Q: The target is Ferrous iron transport protein A from Phyllobacteriaceae, possibly a single domain of it: MAIVTPMEIALTATAQRHASRIGILEQVLAIRLPETCQAGDAVSLEIDGAVHEFSISRRAWRIRRADALLEITLDFPARPVR

The starting binder is a nanobody, numbered sequentially along its chain: QVQLQESGGGLVQAGGSLKLSCTASGLTKIGTKMGWFRQIARKKREFVASIRSDDGKENYLDSVKGRFIISRDDAKNTLYLQMNSLKPEDTAVYYCAALVLVEDDGHSYFRRYWGQGTQVTVSS

The predicted pose of the binder on its target:
């Protein structure tokens, strides 16, 4: 049907540790971002009434036999761009 | 290169048991979190159980607690899910997953790897 780019969320060590500690790891790993997202973008997630901020630290294409996968790496804490 | 392969699925009567296996290659014990997920037809993939490699802490979906037991055999690089007292609502494709530290071009980050899935069907 319509082509939907496969997307996978990866985590820096600090993001993984934080998300695991507060019990949101699976919610973070399940998000889907627009393909137009860029490294440096902030990502705010509202989970159970609380807001959690991450930043995109890396945007990478993984070329596979049948398609291309967009891998987005999230970092914590989110850092303002100066 | 991480590869995960599930086995042990099948058809079973309600109240029965199955034991799923997931054999992994390319895993390191340190920093790896392994688990089982399932996809019930027409629903999103959902968490079932996990086990941390550093301290062995187990977590379970509430609806399977007391019925399902996750374990791992580090010598065989194999993750298990013992499923007891199965109900028709447990019918799903079961996936093994591993969250693995990956190093790529001077960067390291945690990436989730998935197996191909194994079908479990529980009839009444």
């Amino acid at each position: 049907m319509a082509i939907v780019t496969p997307m996978e969320i990866a985590l820096t060590a600090t993001a993984q540790r934080h998300a695991s500690r507060i019990g949101i790891l699976e919610q973070v790993l399940a998000i889907r971002l627009p393909e137009t997202c860029q490294a440096g973008d902030a990502v705010s997630l509202e989970i159970d009434g609380a807001v959690h901020e991450f930043s995109i630290s890396r945007r990478a294409w993984r070329i596979r036999r049948a398609d291309a996968l967009l891998e987005i790496t999230l970092d914590f804490p989110a850092r303002p761009v100066r | 290169q991480v590869q995960l392969q599930e086995s042990g699925g099948g058809l079973v009567q309600a109240g029965g048991s199955l034991k799923l296996s997931c054999t992994a290659s390319g895993l390191t014990k340190i920093g790896t979190k392994m688990g089982w997920f399932r996809q019930i037809a027409r629903k999103k993939r959902e968490f079932v159980a996990s086990i941390r490699s550093d301290d062995g802490k187990e977590n379970y979906l509430d609806s399977v607690k007391g019925r399902f037991i996750i374990s791992r055999d580090d010598a065989k690089n194999t993750l298990y899910l013992q499923m007891n007292s199965l109900k028709p609502e447990d019918t799903a494709v079961y996936y093994c997953a591993a969250l693995v530290l990956v190093e790529d071009d001077g960067h390291s980050y945690f990436r989730r790897y998935w197996g191909q899935g194994t079908q479990v069907t529980v009839s009444s």

Where do they meet?

A: The target offers a helical patch, including A13, Q16, L25, E26 and L29, beside strands bearing A10, L11, R58, R62 and E71. The binder's CDR3 spans both, while K33 in CDR1 and F37 in the framework rest on the helical side. All structures and binding effects here are computed, not measured.

Q: What does D54Y do in the binder's CDR2?

A: It brings a large predicted loss. D54 has no steady target contact, and the tyrosine variant cannot be placed reliably, so the contacts offer no explanation. The starting design remains the template.

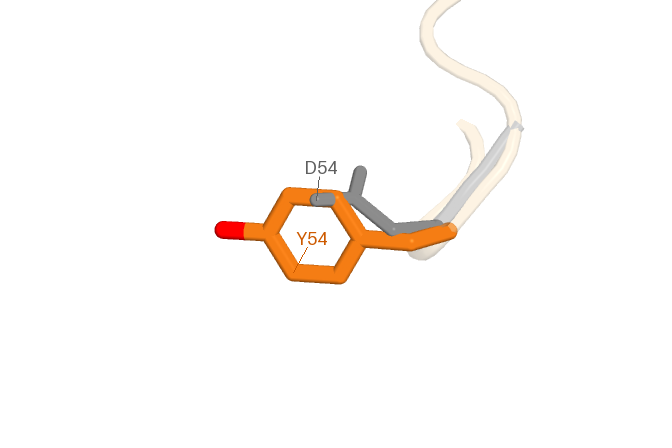
D54Y on the template's pose, with no target residue near enough to draw; close-ups show old side chains in gray, new ones in orange and target residues in blue. The close-ups each come from a single predicted structure, whose polar contacts are dashed; only those that persist from model to model count as bonds in the text.

Q: And K33I+R111G, in CDR1 and CDR3?

A: The modelled interaction gets much weaker, with no dependable pose. In the template, K33 lies against the target's L25, and R111 forms a salt bridge with the target's E71 despite sitting near the positive R62. Glycine cannot keep that bridge, but either replacement could be responsible.

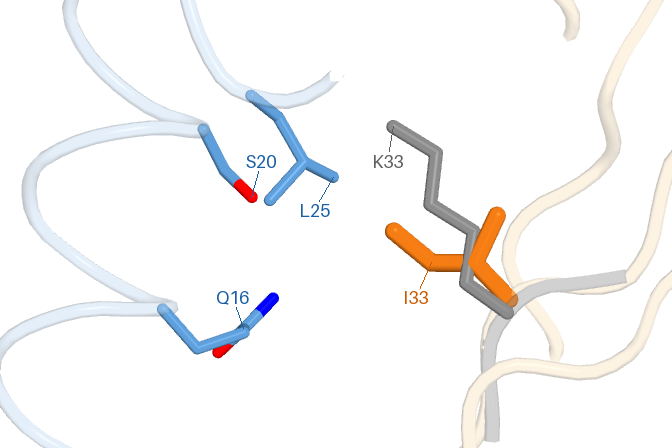
K33I on the template's pose, with target Q16, S20 and L25.

Q: What about F110L in CDR3?

A: It is predicted to weaken binding. Leucine keeps the backbone hydrogen bond to the target's L11 and still touches Q16, but trades contact with A13 for contact with L11. The binder's Y109 also loses its hold on A10 and its hydrogen bond to R58. The broad phenyl ring probably seats the loop better.

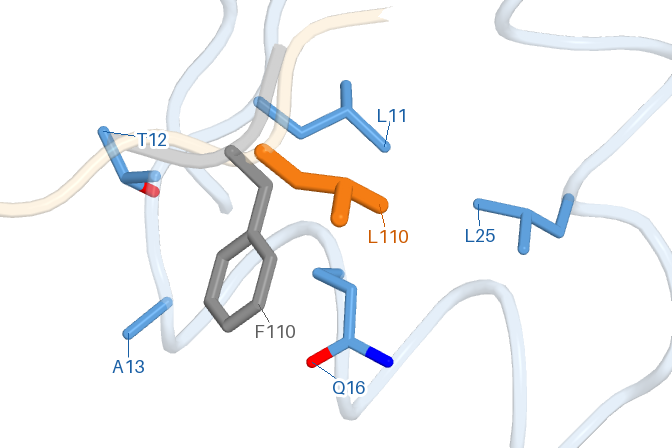
F110L with target L11, T12, A13, Q16 and L25.

Q: How does Y109K+R111I fare, on either side of that residue?

A: The predicted loss is large, and the pose becomes uncertain. Y109 normally lies across the target's A10, R58 and E71, hydrogen bonding to the latter two. Lysine lacks its ring and could be repelled by R58, while isoleucine cannot replace R111's salt bridge. Their effects cannot be separated.

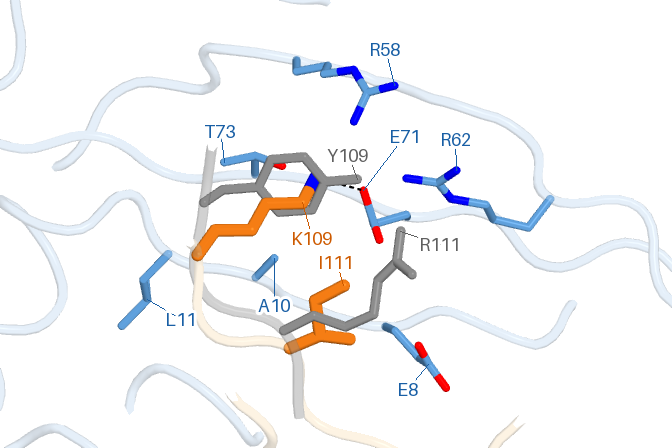
Y109K+R111I with target E8, A10, L11, R58, R62, E71 and T73.

Q: What comes of R52D in CDR2?

A: A predicted gain, making this variant the template. Neither residue touches the target steadily, and Y109 even loses its packing against E71, so the contacts don't explain it. A negative charge may simply suit a target surface carrying several arginines.

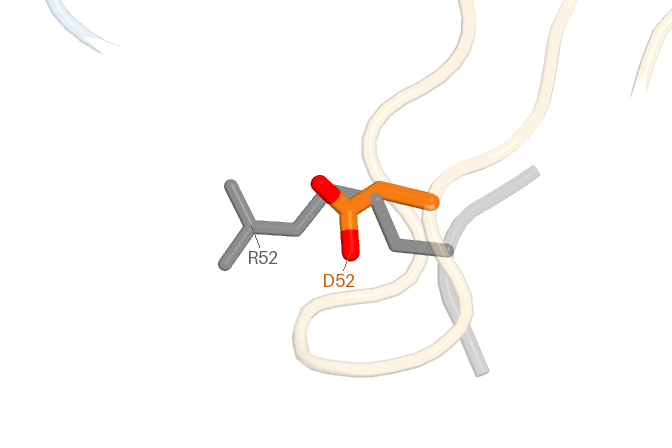
R52D, with no target residue close enough to draw.

Q: And K33Y+H107F, in CDR1 and CDR3?

A: The modelled interaction gets stronger, and both replacements join the template. Y33 keeps lysine's contact with the target's L25 and also reaches E26, hydrogen bonding to it. F107 settles against the target's R58, whereas histidine had no steady partner, and the binder's D52 now hydrogen bonds to S20. Tyrosine suits a mixed greasy and acidic patch, and aromatic rings pair well with arginine, so either could contribute.

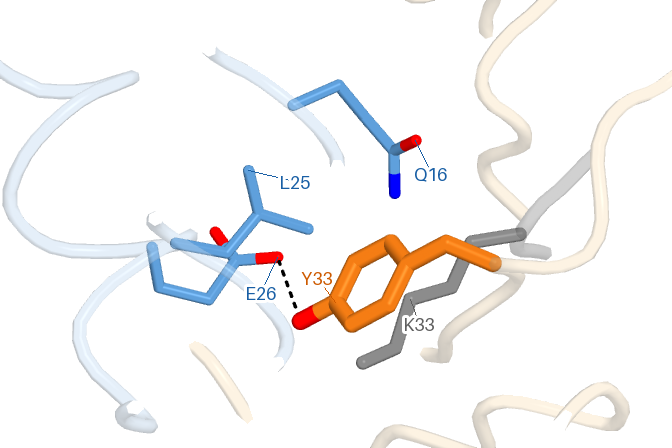
K33Y with target Q16, L25 and E26.

Q: What happens with T32V+D54Y, in CDR1 and CDR2?

A: The pair is predicted to strengthen binding and is carried forward. V32, like threonine, only grazes the target's Q16, but Y54 now lies against R21. The binder's Y33 also reaches L29, and its framework W114 hydrogen bonds to E8. Since D54Y alone gave a large predicted loss in the starting design, its effect seems to depend on the residues around it, perhaps D52 or V32.

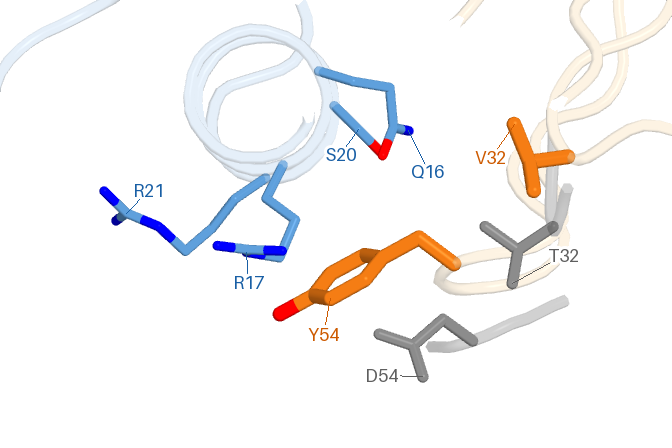
T32V+D54Y with target Q16, R17, S20 and R21.

Q: What if two of those rings give way, in Y54T+F107D?

A: Predicted binding is essentially unchanged, and the template stays. T54 leaves the target's R21 and merely brushes Q16 and S20. D107 has no steady partner, though the binder's Y109 regains packing against R58. Neither ring appears essential, unless the replacements offset each other.

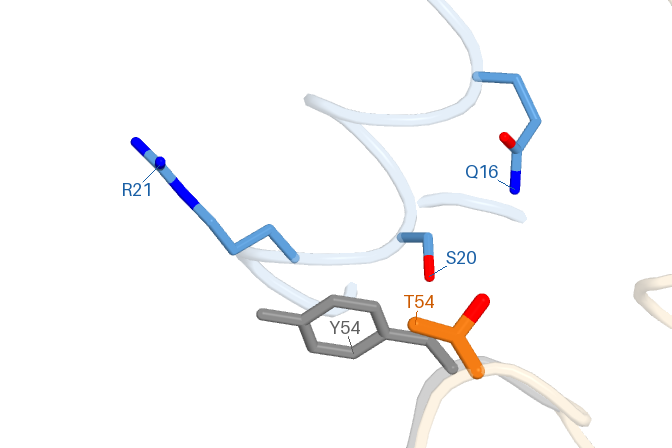
Y54T with target Q16, S20 and R21.

Q: How about D52L+F110Q?

A: This variant suffers a large predicted loss and has no trustworthy pose. Leucine cannot make D52's hydrogen bond to the target's S20, and glutamine removes the ring lying on A13 and Q16. That fits the earlier F110L result, though position 52 may share the blame.

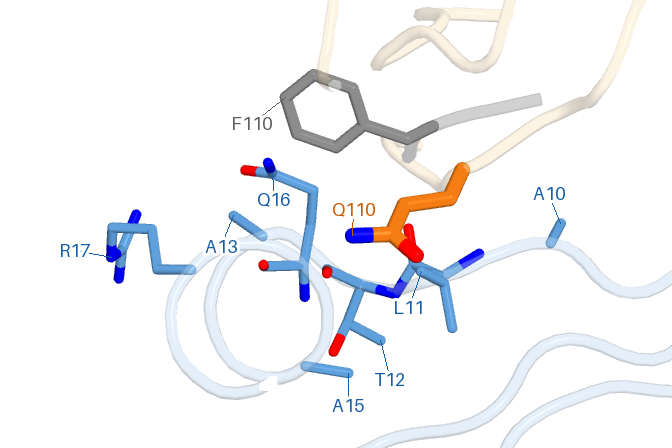
F110Q on the template's pose, with target A10, L11, T12, A13, A15, Q16 and R17.

Q: And V32N+R111D?

A: Binding is predicted to weaken sharply, leaving the placement unresolved. V32 had little contact to lose. Aspartate at 111 might complement the target's R62, but it would face E71 with a like charge instead of forming a salt bridge. That is a plausible cause, although R111 is not changed alone.

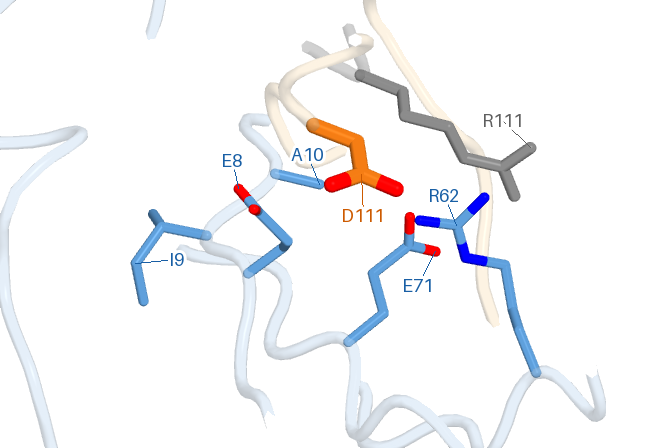
R111D on the template's pose, with target E8, I9, A10, R62 and E71.

Q: What does R112Y do in CDR3?

A: By itself it causes a large predicted loss, with no reliable pose. R112 forms a salt bridge with the target's E26 while resting against L29. Tyrosine could offer a surface for the leucine, but has no positive charge for the glutamate.

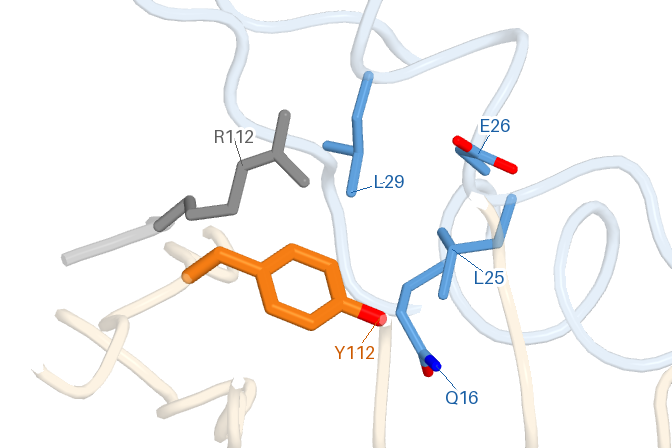
R112Y with target Q16, L25, E26 and L29.

Q: What about D104W+R112K, both in CDR3?

A: The modelled interaction gets far weaker. W104 lies against the target's R58 but gives up aspartate's salt bridge to it. K112 pairs with E8 instead of E26 and hydrogen bonds to L29's backbone, while the binder's F37 loses E26. Charge alone does not preserve arginine's contacts here, though either replacement may account for the outcome.

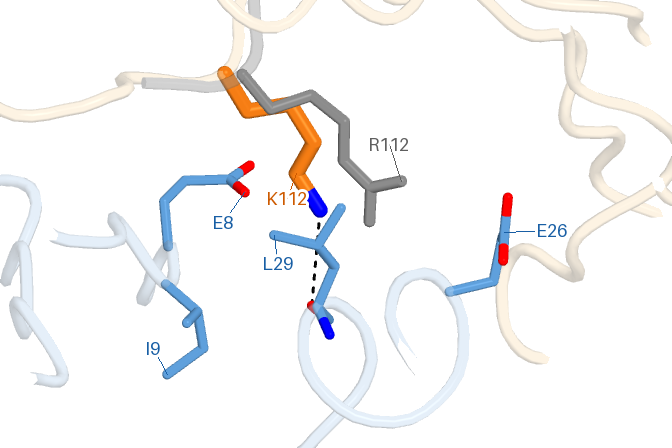
R112K with target E8, I9, E26 and L29.

Q: And the chemically similar replacements L99I+D104E, in the same loop?

A: They give a large predicted loss. I99 still touches the target's L25 and L29, but the longer E104 loses the salt bridge to R58. The binder's Y33, Y54 and W114 also lose contact with L29, R21 and E8, respectively. Side-chain length or branching may be shifting the fit.

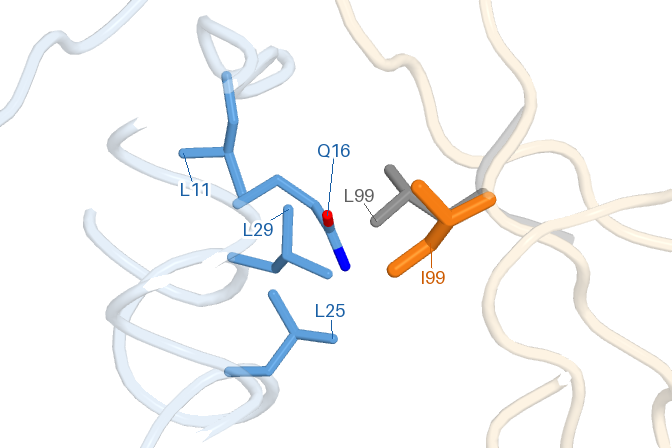
L99I with target L11, Q16, L25 and L29.

Q: How does L99V+F110G turn out?

A: It is predicted to weaken binding greatly, and no clear pose emerges. Valine has less reach toward the target's L25 and L29, while glycine removes the ring against A13 and Q16 and may loosen the backbone that bonds to L11. Both strip away nonpolar surface, so either could matter.

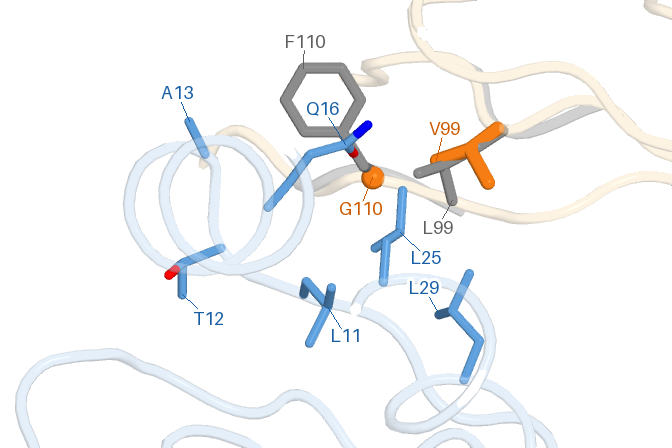
L99V+F110G with target L11, T12, A13, Q16, L25 and L29.

Q: What about V32T+R112L?

A: The modelled interaction weakens substantially. T32 makes no steady contact. L112 keeps the contact with the target's L29 but cannot form the E26 salt bridge. The binder's F37 also leaves E26, and a new hydrogen bond from its S50 to that glutamate apparently does not compensate. Position 112 is the likelier cause, given R112Y.

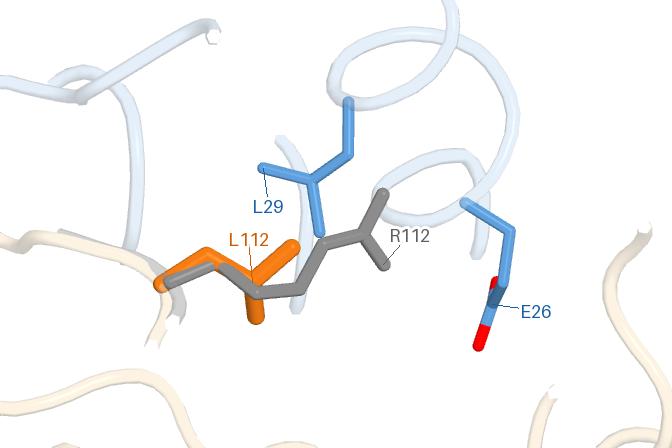
R112L with target E26 and L29.

Q: And R112G?

A: The predicted loss is large. Glycine makes a backbone hydrogen bond to the target's I9, but gives up E26 and L29. The binder's D52, Y54 and L99 also lose S20, R21 and L29, respectively, suggesting that the arginine helps position the wider interface.

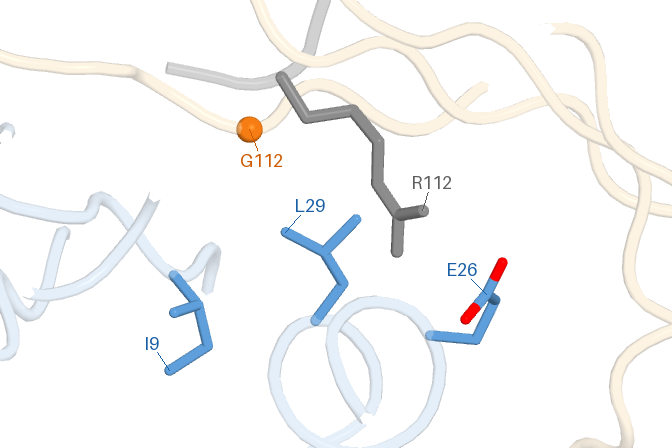
R112G with target I9, E26 and L29.

Q: Which design is best overall?

A: The template carrying T32V+K33Y+R52D+D54Y+H107F, with a large predicted gain over the start and a confidently modelled interface: QVQLQESGGGLVQAGGSLKLSCTASGLTKIGVYMGWFRQIARKKREFVASIDSYDGKENYLDSVKGRFIISRDDAKNTLYLQMNSLKPEDTAVYYCAALVLVEDDGFSYFRRYWGQGTQVTVSS

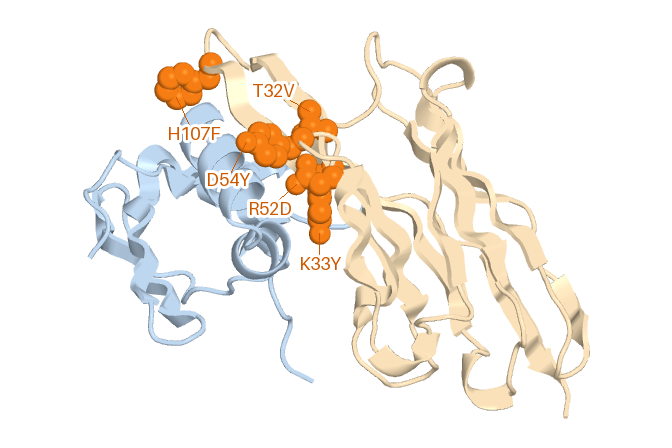
The final complex, with the target in pale blue, the binder in pale orange and side chains that differ from the start as orange spheres.

Q: What does this target want from a binder?

A: The predictions favor a CDR3 that joins the helical patch to the strands. The clearest preferences, from single replacements, are arginine at 112 for the target's E26 and L29, and phenylalanine at 110 against A13 and Q16, with its backbone bonded to L11. Paired replacements suggest keeping the binder's L99 against L25 and L29, D104 for R58, Y109 for R58 and E71, and R111 for E71.

Around that core, the predictions favor aspartate over arginine at 52, near the target's S20. Tyrosine at 33 fits L25, E26 and L29, though its contribution is not isolated. Positions 54 and 107 appear more tolerant in the final setting. The changes to avoid are those that shrink the nonpolar core or break the salt bridges, including similar-looking replacements that keep a charge but alter its reach.